Biochemist: How does the starting nanobody sit on its target, a Velvet domain-containing protein from Stachybotrys?

Target: MPSASIVRQPPHRAPLNAPMSPQPSVELRVRNSQANAYYFCMAVLVDVHGQVIDKGLAGDNMPGGVAGRRSGNRTPITFEFVDLEVGVVCHCAIRIDIYLMDQTGSNLVAQVTTRDIEVCNN

Starting nanobody: EVQLVESGGGLVQPGGSLRLSCAASGVTDDVAIMGWFRQAPGKGREFVATHFSDDIFSRTNYADSVKGRFTISRDNAGNSVYLQMNSLRAEDTAVYYCLFIGDIIGSRTRIITYWGQGTQVTVSS

Co-folded model of the target and the binder:
């Protein structure tokens, strides 16, 4: 089974309407035989109850995965975010849904959520 | 329900160009991935190019095998995606499928993928 982890957490505090620093990064570890498939993810902003905050996240929230070097019988697929911003004052987190595209369509294969973020004006 | 209509396939010589079009109807999302996959005879579908867009940002992704030769573009007003294919090679011969990836209303956690019926591109040498 593939497993996902947050490789780089967003900051505990992030500015309103400006790129957060650092930007999150997520890794999915897959079997080597599955490393040539197309993976992408979707990042969404969620509140403390896990409910999606609609349109709360701006920037490229759907990066494709990049396969890295094999480690044993597994290959890391890395999803890098570069310009995410939060457009609402909130106590929230970023949930990342990871999909595999195959002949049947997009299949959710993992979900991970970042640590909590406090978004303030200033 | 999203429906996708592809056009622009055909027969070309190596080094030639084609432009594929895909029009989406029934779209209710203002944030979506659109793009193209292709399937050569006897092979699985492979990624070609995707275009993500929202109110503020857009981003394109390309398979390594097509970078520098193919360009994806999108008309957000018409919910259409285009693939300009230049410097075509025999290995580009495939059925090209338009792709739309959207959100499920009410689900908040699931994505739906829609495929077109495909358009044949043949690069004959």
């Amino acid at each position: 089974m593939p497993s996902a982890s947050i490789v780089r957490q967003p900051p505990h505090r992030a500015p309103l309407n400006a790129p957060m620093s650092p930007q999150p990064s997520v890794e999915l570890r897959v079997r080597n035989s599955q490393a040539n498939a197309y993976y992408f993810c979707m990042a969404v902003l969620v509140d403390v109850h896990g409910q999606v905050i609609d349109k709360g996240l701006a920037g490229d929230n759907m990066p494709g995965g990049v396969a890295g070097r094999r480690s044993g019988n597994r290959t890391p697929i890395t999803f890098e975010f570069v310009d995410l911003e939060v457009g609402v004052v909130c106590h929230c987190a970023i949930r990342i849904d990871i999909y595999l595209m195959d002949q049947t369509g997009s299949n959710l294969v993992a979900q991970v959520t970042t640590r909590d973020i406090e978004v303030c004006n200033n | 329900e999203v429906q996708l209509v592809e056009s622009g396939g055909g027969l070309v010589q190596p080094g030639g160009s084609l432009r594929l079009s895909c029009a989406a109807s029934g779209v209710t999302d203002d944030v979506a991935i659109m793009g193209w996959f292709r399937q050569a005879p006897g092979k699985g579908r492979e990624f070609v190019a995707t275009h993500f867009s929202d109110d503020i940002f857009s981003r394109t992704n390309y398979a390594d095998s097509v970078k520098g030769r193919f360009t994806i573009s999108r008309d957000n007003a018409g919910n259409s995606v285009y693939l300009q294919m230049n410097s075509l090679r025999a290995e580009d011969t495939a059925v090209y499928y338009c792709l739309f990836i959207g959100d499920i209303i009410g689900s908040r956690t699931r994505i739906i993928t829609y495929w077109g019926q495909g358009t044949q591109v043949t690069v004959s040498s």

Structural biologist: Binder Ile33, Ile101 and Ile111 surround target Phe40, while framework aromatics cover target Tyr38 and Met101. In CDR2, Arg59 forms a salt bridge with target Asp60. Numbering is sequential along each chain, without an antibody scheme. All structures and binding effects here are computed predictions, not laboratory measurements.

Biochemist: What does I33V/F57W/L99M do?

Structural biologist: Predicted binding is reduced, with no reliable placement. Valine shortens the side chain covering target Phe40 and Met62, but any of the mutations could be responsible.

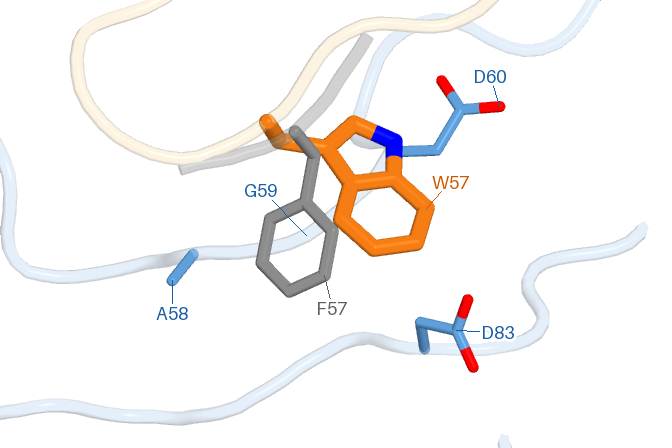
F57W near target Gly59, Asp60 and Asp83, with the old side chain gray, the new orange and target residues blue. Each close-up shows one of several predicted models, with close polar atoms joined by dashes; the text goes by what most predictions agree on, which may be fewer bonds.

Biochemist: And L99M alone?

Structural biologist: It also reduces predicted binding and leaves the pose uncertain. Binder Leu99 only grazes target Met101, so contacts don't explain the loss.

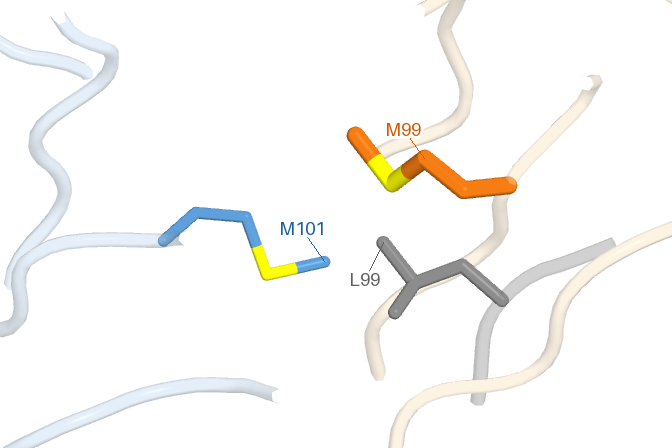
L99M beside target Met101.

Biochemist: What about F52L/R108Y/T109I?

Structural biologist: This mutant has reduced predicted binding and no dependable pose. It replaces binder Phe52, which lies against target Asp60 and Met62, and binder Arg108, whose backbone hydrogen-bonds to target Arg95.

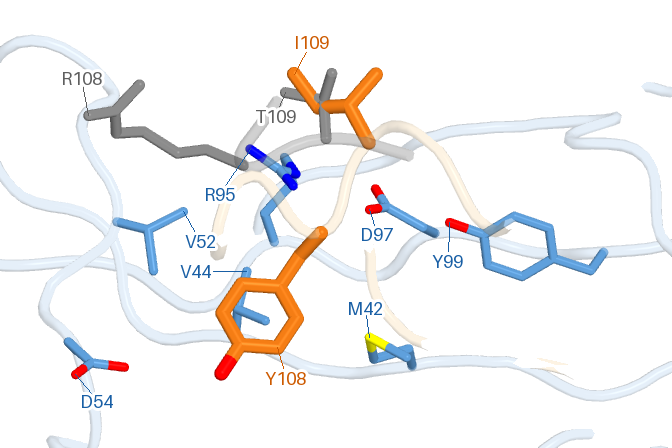
R108Y/T109I near target Val44, Arg95 and Tyr99.

Biochemist: How does R108E/T109V/T113S fare?

Structural biologist: Predicted binding is essentially unchanged. The hydrogen bond to target Arg95 disappears, while the new valine finds hydrophobic partners in target Met42, Val44 and Val52, perhaps compensating. The start remains the working design.

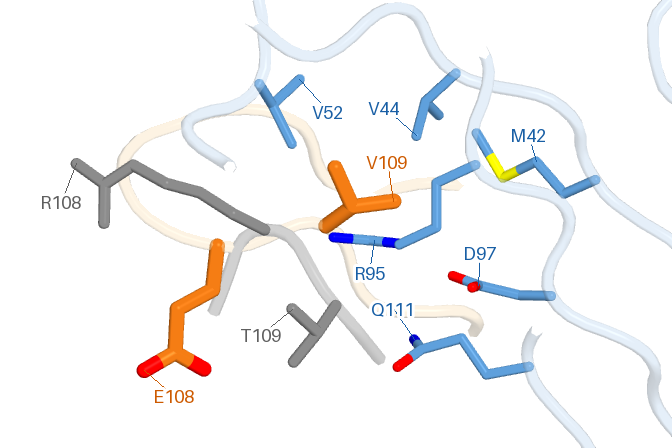
R108E/T109V with target Met42, Val44, Val52 and Arg95.

Biochemist: What happens with I101Y?

Structural biologist: Predicted binding is reduced, and no clear pose emerges. Binder Ile101 fits against target Phe40 and Met101, where a bulky ring with a hydroxyl may fit poorly.

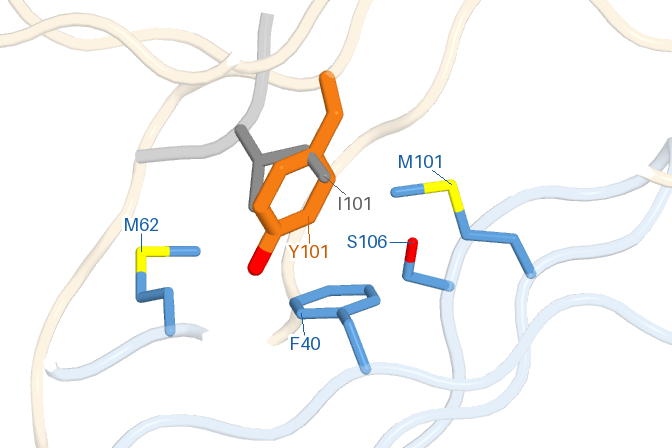
I101Y beside target Phe40 and Met101.

Biochemist: And F57H/I101L/R108K/T113K?

Structural biologist: That reduces predicted binding, leaving the placement unresolved. Both binder Ile101 and Thr113, which hydrogen-bonds to target Ser106, are replaced, though no single cause is isolated.

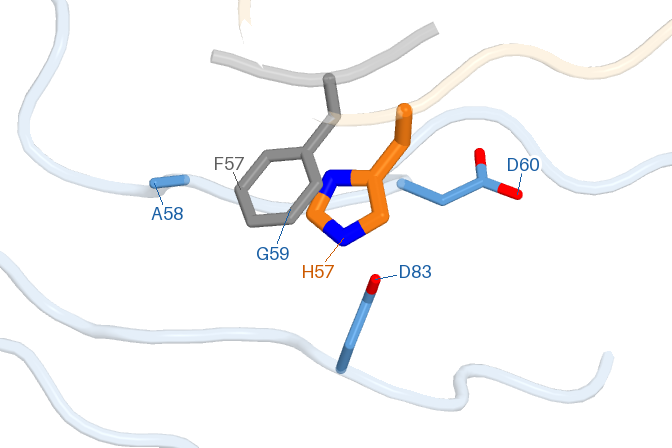
F57H near target Gly59, Asp60 and Asp83.

Biochemist: What comes of D55E/L99E/R110H/I111V?

Structural biologist: Predicted binding is about the same, in a different pose. Binder Glu55 pairs with target Lys55, and binder Glu99 hydrogen-bonds to target Ser106, but the smaller Val111 loses target Phe40 and Met42. These mutations aren't kept.

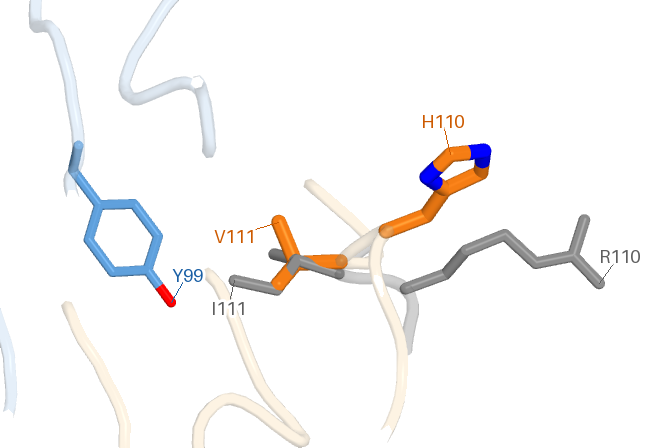
R110H/I111V near target Tyr99, with the old binder overlaid on the new pose.

Biochemist: How about F57L/I111M/T113A?

Structural biologist: Predicted binding is reduced, without a trustworthy pose. Alanine lacks threonine's hydroxyl for bonding to target Ser106, and methionine may fit target Phe40, Met42 and Tyr99 less well than isoleucine.

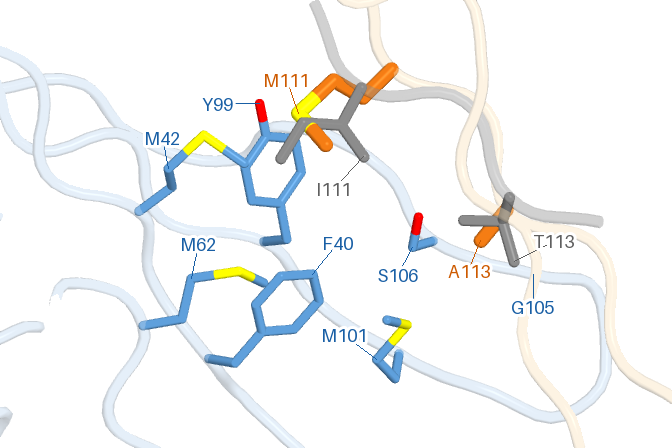
I111M/T113A with target Phe40, Met42, Tyr99 and Ser106.

Biochemist: What does F52P do?

Structural biologist: It improves predicted binding and gives a new working design. The ring's packing against target Asp60 and Met62 is lost, but the nanobody shifts. Binder Asn61 and Arg108 now hydrogen-bond to the target backbone at Gly65 and Gly59, and binder Ile101 reaches target Met62. The benefit probably comes from this repositioning.

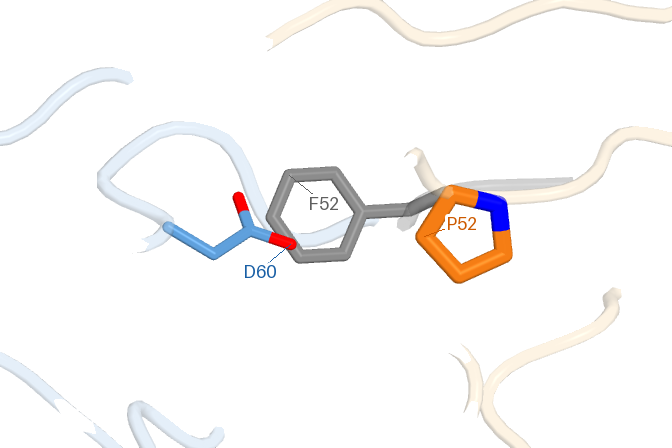
F52P near target Asp60, with the old binder overlaid on the new pose.

Biochemist: And V31D/D103A/T109V?

Structural biologist: Predicted binding is improved, and all three carry forward. Binder Ala103 settles against target Met42, and binder Ile105 gains target Met42 and Val44, although binder position 31 loosens its contact with target Met62. Removing a charge beside this hydrophobic patch plausibly helps, but D103A isn't isolated.

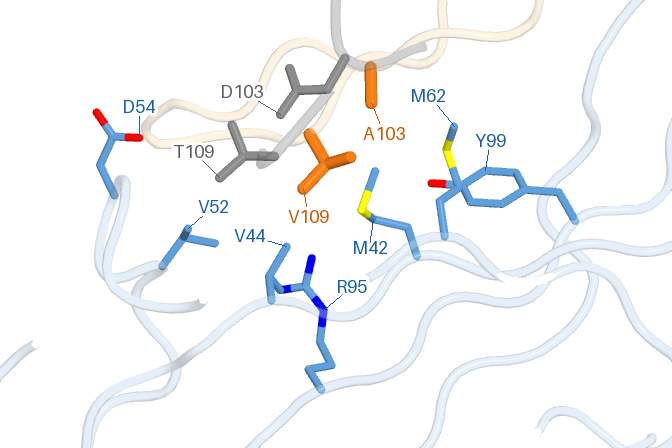
D103A/T109V with target Met42, Val44 and Met62.

Biochemist: What about D31Y/D55K/I101M/A103F?

Structural biologist: Predicted binding is greatly reduced. Binder Phe103 reaches target Phe40, Met42 and Met62, yet the pose shifts and binder Ile105 loses target Val44. The bulkier residues may displace CDR3, though the contacts hardly explain so large a drop.

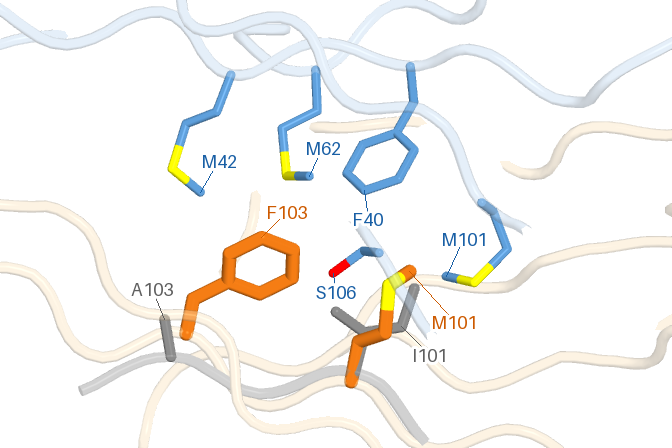
I101M/A103F near target Phe40, Met42 and Met62, with the old binder overlaid on the new pose.

Biochemist: How does P52F/D54N/I56R fare?

Structural biologist: It leaves predicted binding roughly unchanged, so the working design stays. The restored ring covers target Asp60 and Met62, asparagine bonds to target Gly59's backbone, and arginine forms salt bridges with target Asp83 and Glu85. Why these additions bring no gain is unclear.

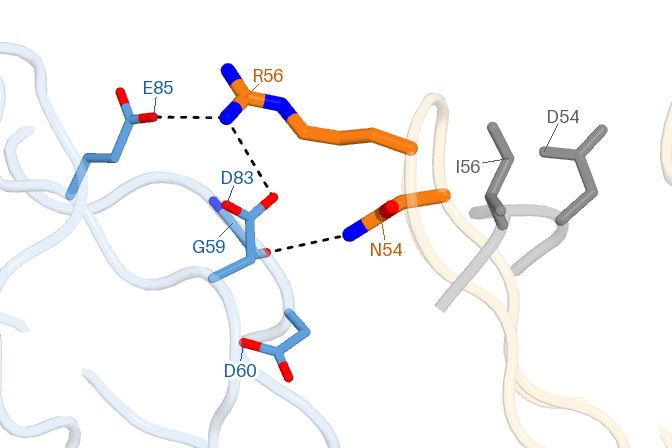
D54N/I56R near target Gly59, Asp83 and Glu85, with the old binder overlaid on the new pose.

Biochemist: And D55Y/S107R/T113I?

Structural biologist: Predicted binding holds level, and the mutant is set aside. Tyrosine adds a hydrogen bond to target Gly59's backbone, and isoleucine keeps the contact with target Met101, but binder Ile111 loses target Ser106.

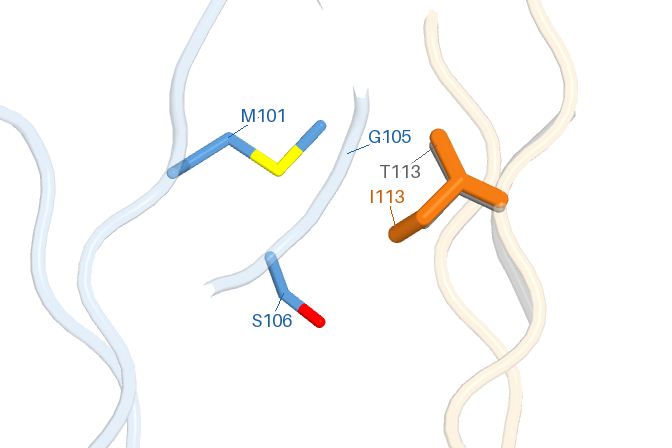
T113I beside target Met101, Gly105 and Ser106.

Biochemist: What happens with A32T/I56R/L99I?

Structural biologist: Improved predicted binding makes this the working design. Where binder Ile56 has no steady partner, arginine pairs with target Asp83. Binder Thr32 and Ile99 retain their predecessors' contacts. Charge pairing may contribute, but I56R also appears in a mutant with no gain, so it can't take sole credit.

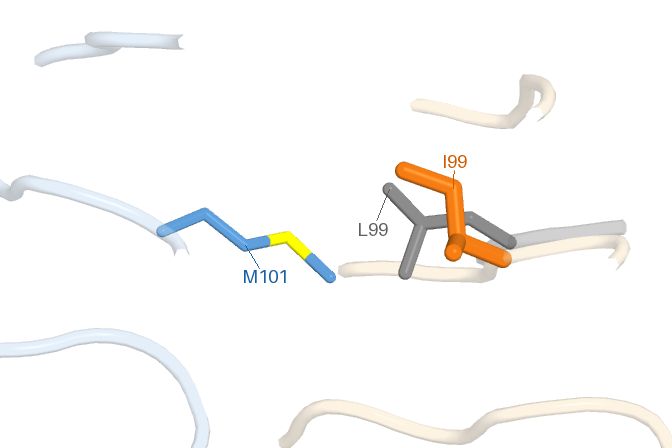
L99I beside target Met101.

Biochemist: What about D31R/T32G/D54W?

Structural biologist: Predicted binding is effectively unchanged, so none is kept. Binder Asp31 and Asp54 sit near like charges, target Asp60 and Asp83. Replacing them should ease repulsion, and tryptophan rests against target Asp60, yet no net benefit appears.

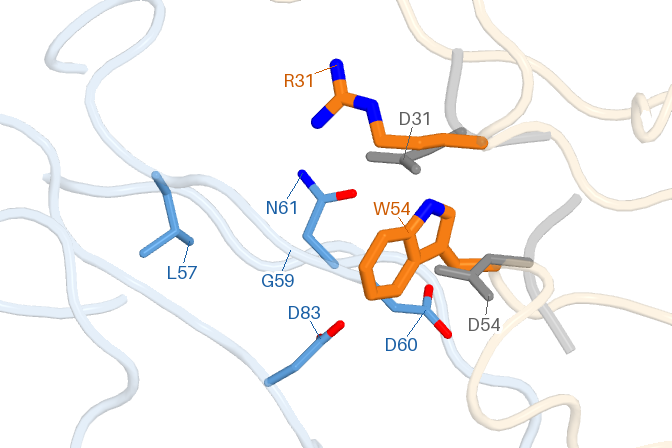
D31R/D54W near target Asp60, Asn61 and Asp83.

Biochemist: And D29S/P52F/D54N/I105V?

Structural biologist: Predicted binding is improved, and these are kept. Binder Asn54 removes a negative charge near target Asp83 and bonds to target Gly59's backbone. Binder Phe52 regains target Met62, and binder Arg56 reaches target Glu85. The shorter Val105 keeps only target Val44, while binder Ser29 has no steady partner. P52F/D54N also appears earlier without a gain, so context probably matters.

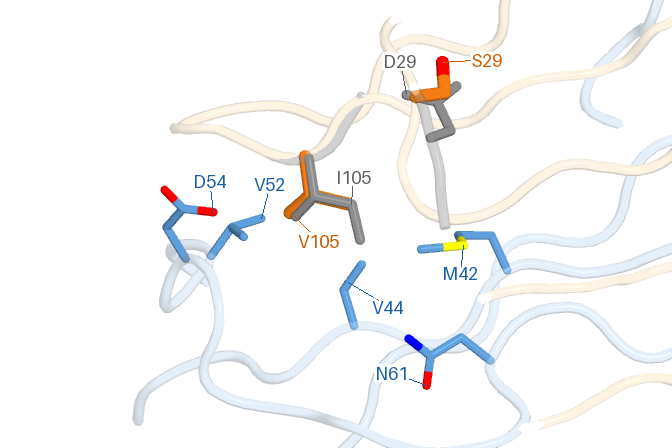
D29S/I105V with target Met42, Val44 and Asn61.

Biochemist: Which design is best overall?

Structural biologist: That last mutant, with a confidently modelled interface and predicted binding far above the start. It carries D29S/V31D/A32T/D54N/I56R/L99I/D103A/I105V/T109V, with binder position 52 back to phenylalanine.

Final nanobody: EVQLVESGGGLVQPGGSLRLSCAASGVTSDDTIMGWFRQAPGKGREFVATHFSNDRFSRTNYADSVKGRFTISRDNAGNSVYLQMNSLRAEDTAVYYCIFIGAIVGSRVRIITYWGQGTQVTVSS

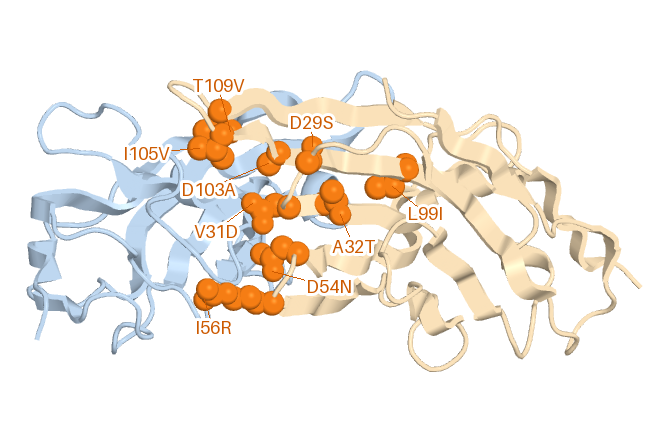
The final complex, with the target pale blue, the binder pale orange and side chains that differ from the start as orange spheres.

Biochemist: So what does this target want from a binder?

Structural biologist: The predictions favor compact hydrophobic side chains over the target's Phe40, Met42, Val44, Met62 and Met101: isoleucines at binder positions 33, 99, 101 and 111, alanine at 103, and valines at 105 and 109. Framework Phe37, Phe47 and Trp115 extend that cover across target Tyr38 and Met101, and binder Thr113 hydrogen-bonds to target Ser106.

At the target's acidic edge, Asp60, Asp83 and Glu85, they favor arginines at binder positions 56 and 59, with a neutral hydrogen-bonding residue at 54. Binder position 52 accepts proline or phenylalanine, depending on context.

They disfavor methionine at binder position 99, and every mutant replacing binder Ile101 fares worse, although only tyrosine is isolated. Added bulk in the middle of CDR3 looks risky, and extra contacts alone don't ensure better predicted binding.